Reshaping a minibinder against an AAA domain-containing protein

The starting design was a 93-residue minibinder that laid a helix and a strand against an AAA domain-containing protein from Bacillales. All structures and binding outcomes here were computed rather than measured.

Target sequence: MKRLVIITVGKTHSGKTTFARALEKELPHSFVMDQDNQAEFINTHYEKLQPAKGPNTFKHGLSKFIVDYAKEHTNLHLIISNSNRSKNGRLYLLNELFPQNEYVRILVHFDIPDDVLYERVARSTRSTNIFRGGYSSFKEVFDRQ

Starting binder: SEEEEEELEELLEELDEILDILKRALKRILEELDDDDEKVEIKFKVSVEKKDGGRRLNADLTIKIVDPDDDDEEEVTIKVGGSRIEVSRRRSN

This is the structural model for those sequences.
Amino acid sequence: MKRLVIITVGKTHSGKTTFARALEKELPHSFVMDQDNQAEFINTHYEKLQPAKGPNTFKHGLSKFIVDYAKEHTNLHLIISNSNRSKNGRLYLLNELFPQNEYVRILVHFDIPDDVLYERVARSTRSTNIFRGGYSSFKEVFDRQ
Amino acid sequence: SEEEEEELEELLEELDEILDILKRALKRILEELDDDDEKVEIKFKVSVEKKDGGRRLNADLTIKIVDPDDDDEEEVTIKVGGSRIEVSRRRSN
Repeated sequence: MKRLVIITVGKTHSGKTTFARALEKELPHSFVMDQDNQAEFINTHYEKLQPAKGPNTFKHGLSKFIVDYAKEHTNLHLIISNSNRSKNGRLYLLNELFPQNEYVRILVHFDIPDDVLYERVARSTRSTNIFRGGYSSFKEVFDRQ
Repeated sequence: SEEEEEELEELLEELDEILDILKRALKRILEELDDDDEKVEIKFKVSVEKKDGGRRLNADLTIKIVDPDDDDEEEVTIKVGGSRIEVSRRRSN
């Protein structure tokens, strides 16, 4: 049976992480890779290594290592919980990391109205320690997007 | 205000219910994949409808299953609004 990769697409608080975690519980032999976990880990323990400007190379490198490890050392299905709004980023995922001959590729696009997203951000209980620059709330980040 | 907080809570509960429908639909698709060679694309769109001074969510869930070796594609659309669920199915050659 071909291995599954499920890739979410959408803005923050669009429900991608809630969906991904619920799916992991129901899909045997799967795991969620959520870049927000890496961001929180870096901000908490390795803030001095984080680039002040430009590409977030530490976060992306750590995320790629986790994906590569799962691909090489496990047969787990992968649930990728990122925004994945960049077309070039999606092309990289589909063409380089998860080729058609090895994976069944499932794209889940979350198209949620901005006013609903704003309400979810305002009421979120998730950690804000995932953003560079020391923002104190998801509202601050969302308003600046 | 207390009314705005109640509307918000109801709206977020509707979204969670709609997300659960998405999860169940995907789980059924995964259970029915006998041949792993197909591509699946799911579009999950939520819209807001203003009705009677309040807001309600409507959801469109479109599931496309494409066989890479021919022109055939199967499309299932599930529409959720209020207490209604509509399902339509289309095959193209």

The binder's first strand, from V40 to V46, paired through backbone hydrogen bonds with the target strand spanning R105 to D111. Its first helix set L19, L22, L26 and L30 against a hydrophobic surface that included target F19, I106 and F110. Each step made swaps in the best binder so far, the current lead.

The L12I and L30F variant was a weaker predicted binder than the starting design. In the helix, L12 had rested on target R123, and L30 among target L4, L27 and I106. The variant could not be placed reliably. A phenyl ring may have crowded position 30, but either swap could have been responsible.

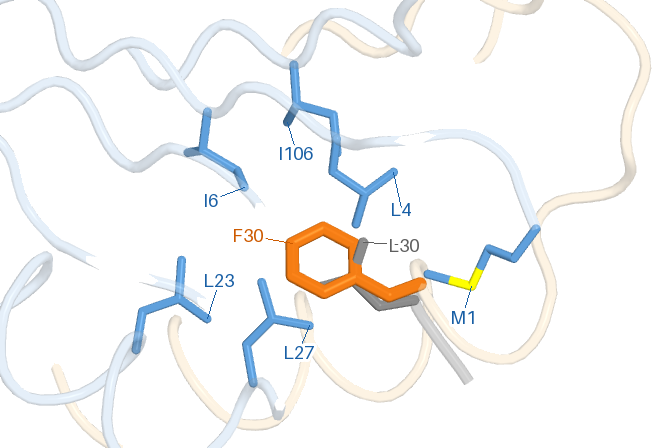
L30F, with the old side chain in gray, the new one in orange and target residues including L4, L27 and I106 in blue. Only one of the repeated predictions is pictured each time, with dashes for its possible hydrogen bonds; a bond that most other predictions lack is treated as absent in the text.

With the strand swaps K39E and F44Y, predicted binding got far worse. K39 had grazed target R105, while F44 had packed against target F110 in the middle of the strand pairing. Tyrosine's hydroxyl can be costly to bury, but no dependable pose emerged to show the cause.

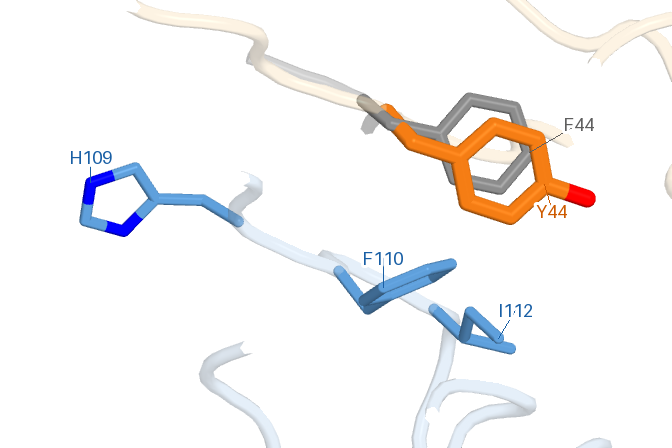
F44Y beside target H109, F110 and I112.

The D16R and V40F form performed far worse than the current lead in the prediction, and its placement was uncertain. In the helix, D16 had formed a salt bridge with target R120, which arginine might repel. In the strand, V40 had sat against target I106, where a ring might not fit.

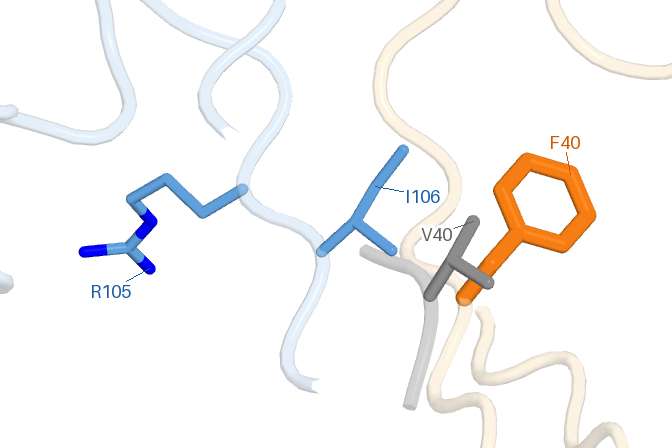
V40F near target R105 and I106, with the variant laid onto the earlier design's pose.

D36N registered as a possible no-op for predicted affinity. This loop aspartate had only brushed target K2, and asparagine found no lasting partner. The starting design remained the current lead.

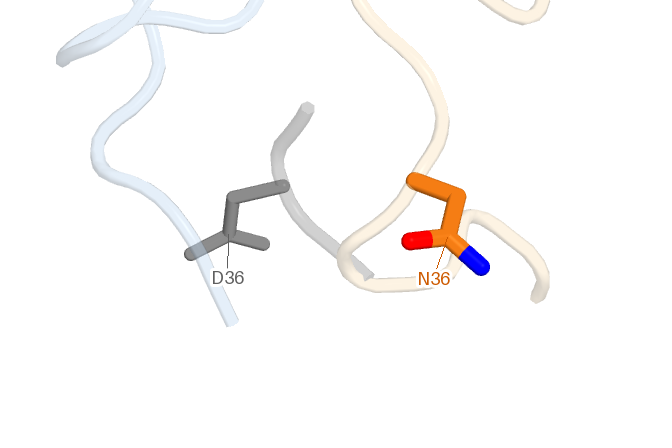
D36N, with the old binder laid onto the new pose and no target residue close enough to draw.

The L30V variant was a stronger predicted binder and became the current lead. Valine kept target L4, let go of target L27 and I106, and picked up target M1. Binder E38 also gained a backbone hydrogen bond to target R105. The smaller side chain may have let this end of the binder settle more comfortably.

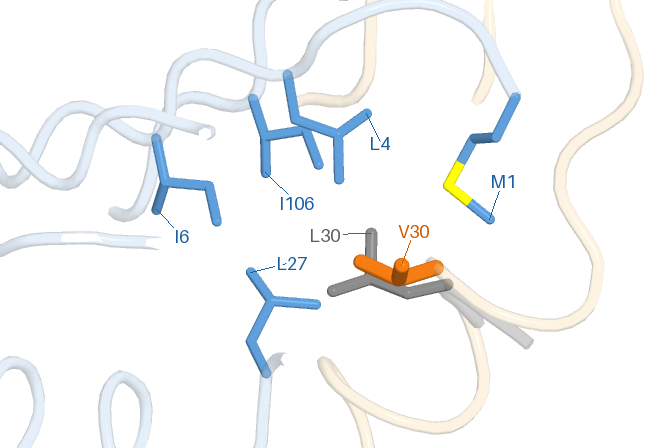
L30V among target M1, L4, L27 and I106.

When it came to V30F and V46L, modelled binding got far worse, with no trustworthy pose. Phenylalanine replaced the compact valine beside target M1 and L4, while leucine enlarged a strand residue that had fitted against target I112 and P113. Crowding was plausible at either site.

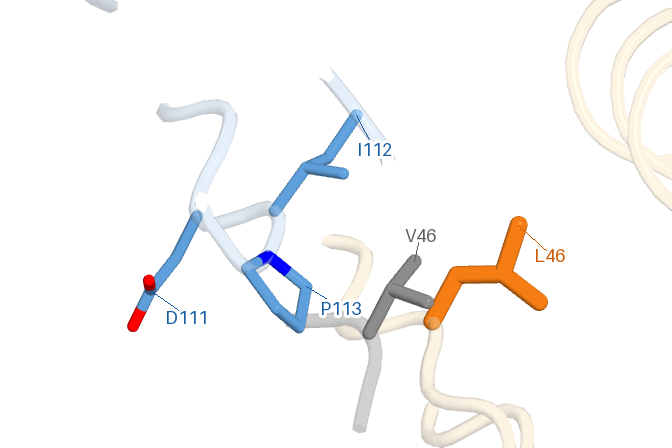
V46L near target D111, I112 and P113, with the variant laid onto the earlier design's pose.

The K27L and K39L form was predicted to perform far better, and both swaps were kept. At helix position 27, lysine had skimmed target E26, whereas leucine packed against target L23, E26 and L27. At strand position 39, leucine kept target L107 and packed on target R105 too. Binder D35 gained a hydrogen bond to the backbone of target K2, and binder E38 met target Q100. Better hydrophobic coverage probably helped, though neither swap was tested alone.

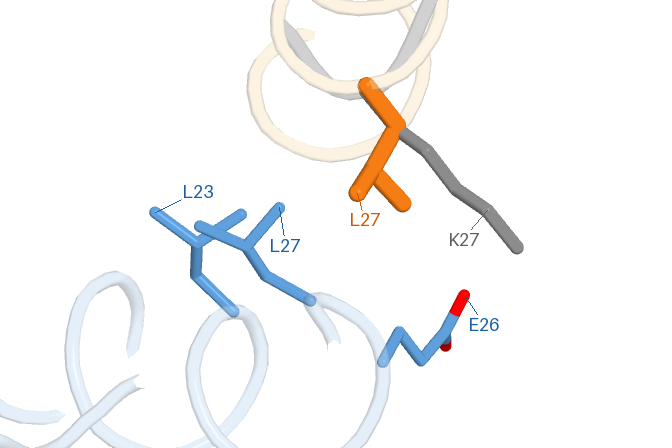
K27L beside target L23, E26 and L27.

L8A with V76I brought a predicted affinity gain and became the current lead. Alanine kept the helix's contact with target E119, while position 76, in the third strand, stayed off the interface. Binder E9 now reached target R123, and binder L12 added target E119 and R120. Trimming position 8 may have let its neighbors approach, but an indirect effect of V76I remained possible.

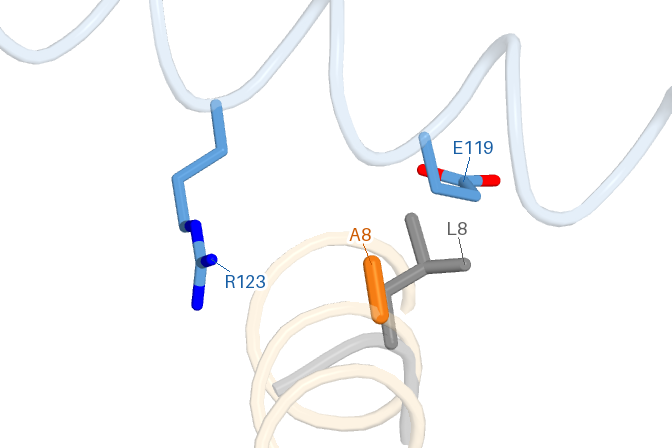
L8A near target E119 and R123.

The L22M and F44N variant was about level with the current lead in predicted binding and was not kept. Methionine preserved the helix's contacts with target F19, V108 and F110. Asparagine lost the ring's packing on target F110 and I112 but held the backbone bonds, and binder E9 slipped off target R123. The strand pairing may have mattered more here than the ring.

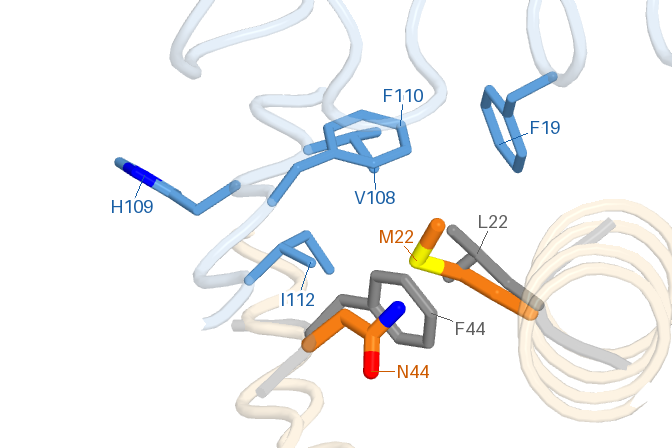
F44N and L22M with target F19, V108, F110 and I112.

With L33M, predicted binding stayed about where it was. The loop leucine had lightly touched target L4, V104 and I106, and methionine settled on target V104 alone. This exchange of similar hydrophobic side chains was not adopted.

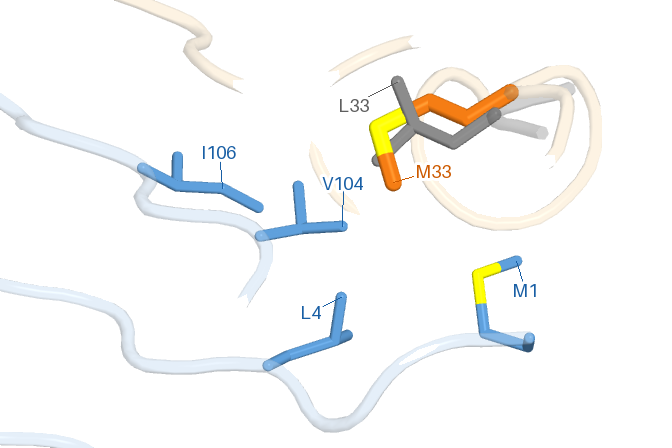
L33M near target M1, L4, V104 and I106.

The L15F, R24M and G81E form performed better in the prediction and became the current lead. In the helix, L15 had packed only on target R120, while phenylalanine also reached target S14, I112 and V116. Binder M24 grazed target E26, and binder E81, in the third strand, made no stable contact. Binder V48 and L57 gained packing on target D115 and V116 respectively, although binder E9, L19 and K43 lost contacts. The ring's wider reach was a plausible explanation, but it was never isolated.

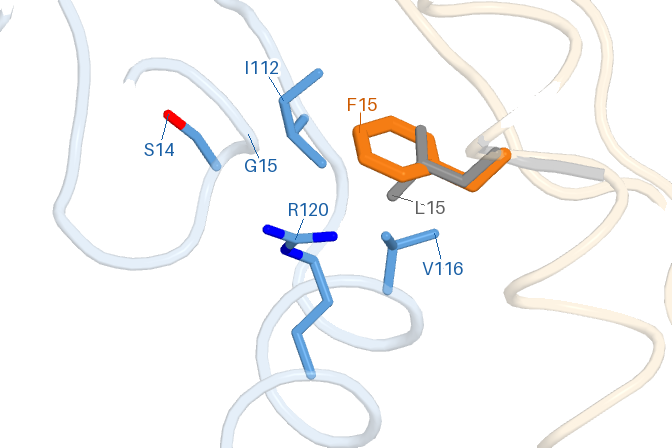
L15F among target S14, I112, V116 and R120.

E6K with D35E came out as roughly neutral for predicted affinity and was left behind. Helix position 6 held no target contact with either charge. In the loop, glutamate gave up the aspartate's hydrogen bond to the backbone of target K2, while elsewhere binder R55 gained packing on target E119.

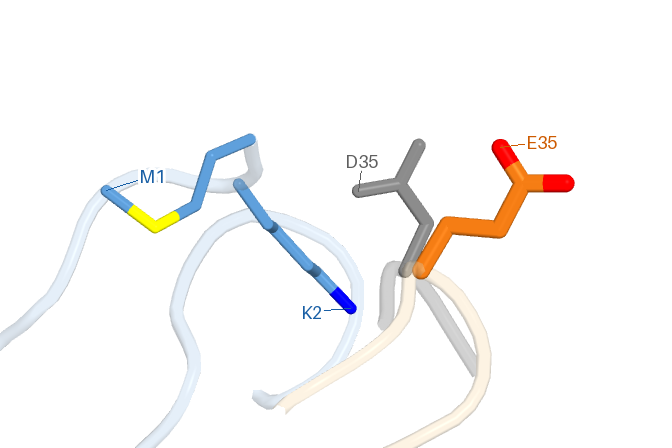
D35E beside target M1 and K2.

The D16L and L19F variant was a weaker predicted binder than the current lead. Leucine lost the aspartate's faint contacts with target R120 and R123. Binder position 19 moved from target T18 to target G15, F19 and F110, and binder K43 regained target H109. However, binder F15, L39 and V48 lost target S14, L107 and D115 respectively, suggesting that the local packing came at a cost to the wider fit.

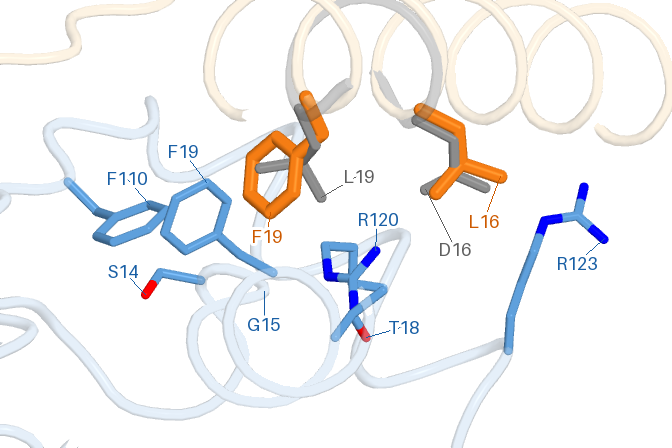
L19F and D16L with target T18, F19, F110, R120 and R123.

For D16P, E41K and K43R together, predicted binding got worse. In the strand, arginine added a salt bridge to target D111, but lysine lost the glutamate's hydrogen bond to target H109 and most of its contact with target L107. Proline had no steady partner and may have distorted the helix. Binder V48 also left target P113 and D115, and binder R55 lost its salt bridge to target E119.

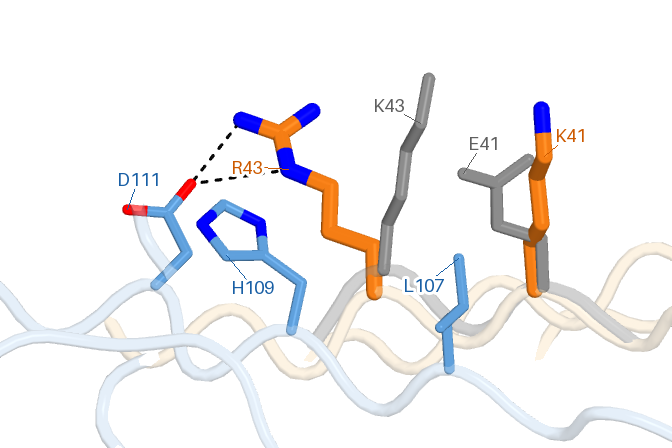
E41K and K43R beside target L107, H109 and D111.

The E38D form was predicted to perform on a par with the current lead, which stayed in place. The shorter acid kept the strand's packing on target Q100 and its bonds to target R105, perhaps because those bonds relied on backbone atoms. Binder D35 lost its bond to target K2.

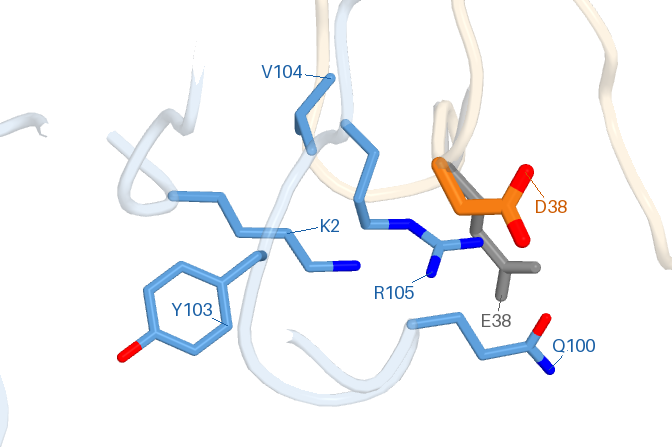
E38D near target K2, Q100 and R105.

L33M, tried again on the newer lead, showed no clear change in predicted affinity and was not kept. Methionine again traded glancing contacts for packing on target V104, and this time binder L39 lost target L107.

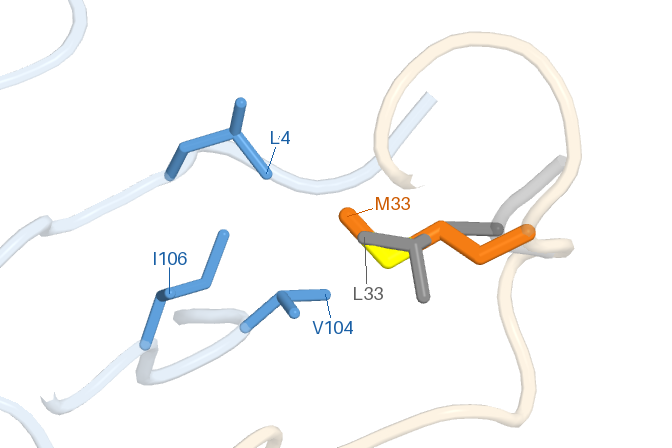
L33M beside target L4, V104 and I106.

The L19W, L39E and I42L variant was a far weaker predicted binder. Tryptophan spread from target T18 onto target G15 and F19. Glutamate exchanged packing on target R105 and L107 for a salt bridge with that arginine, while position 42 kept its contacts. Binder F15 lost target S14, binder K23 lost target L23, and binder E38 lost a bond to target R105. Bulk at 19 and charge at 39 were both suspects, having appeared in earlier losing steps.

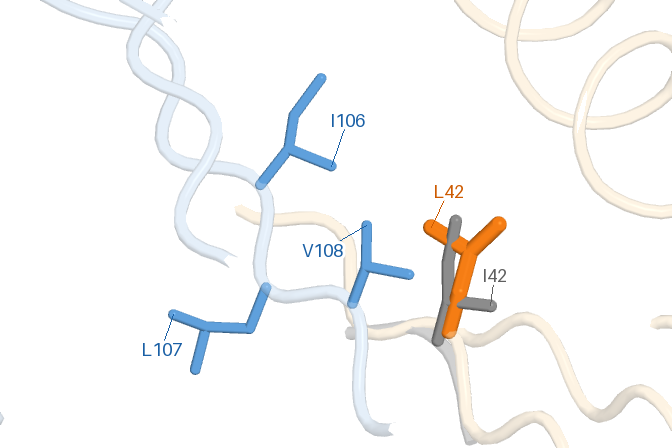
I42L beside target I106, L107 and V108.

The best design carried L8A, L15F, R24M, K27L, L30V, K39L, V76I and G81E. It was predicted to bind far better than the start, with a confidently modelled interface.

Final binder: SEEEEEEAEELLEEFDEILDILKMALLRIVEELDDDDELVEIKFKVSVEKKDGGRRLNADLTIKIVDPDDDDEEEITIKVEGSRIEVSRRRSN

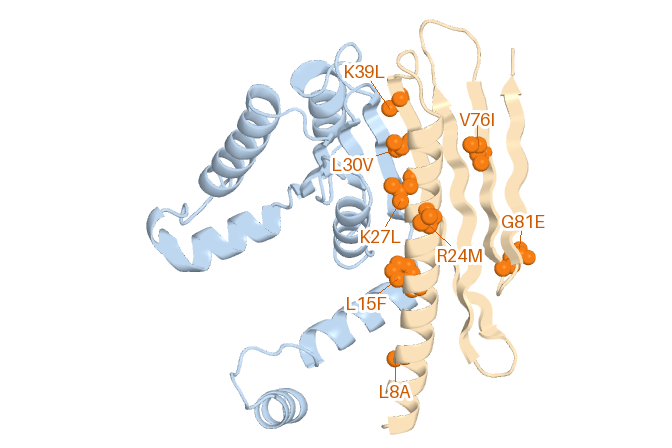
The final complex, with the target in pale blue, the binder in pale orange and side chains that differ from the start as orange spheres.

The predictions favored a binder strand whose positions 38, 40, 42, 44 and 46 paired with the target backbone from R105 to D111. Along it, the best design had valines at 40 and 46, leucine at 39 and a glutamate at 41 to bond with target H109. Beyond it, binder R55 met the acidic target residues D115 and E119.

On the binder helix, the predictions favored hydrophobic side chains sized to their sites: small at 8, aromatic at 15, and leucine at 12, 19, 22, 26 and 27. Valine at 30 was the only gain shown by a lone swap. The changes to avoid, each seen only alongside others, were rings at 19, 30 and 40, tyrosine at 44, glutamate at 39, lysine at 41, leucine at 46 and replacing the aspartate at 16.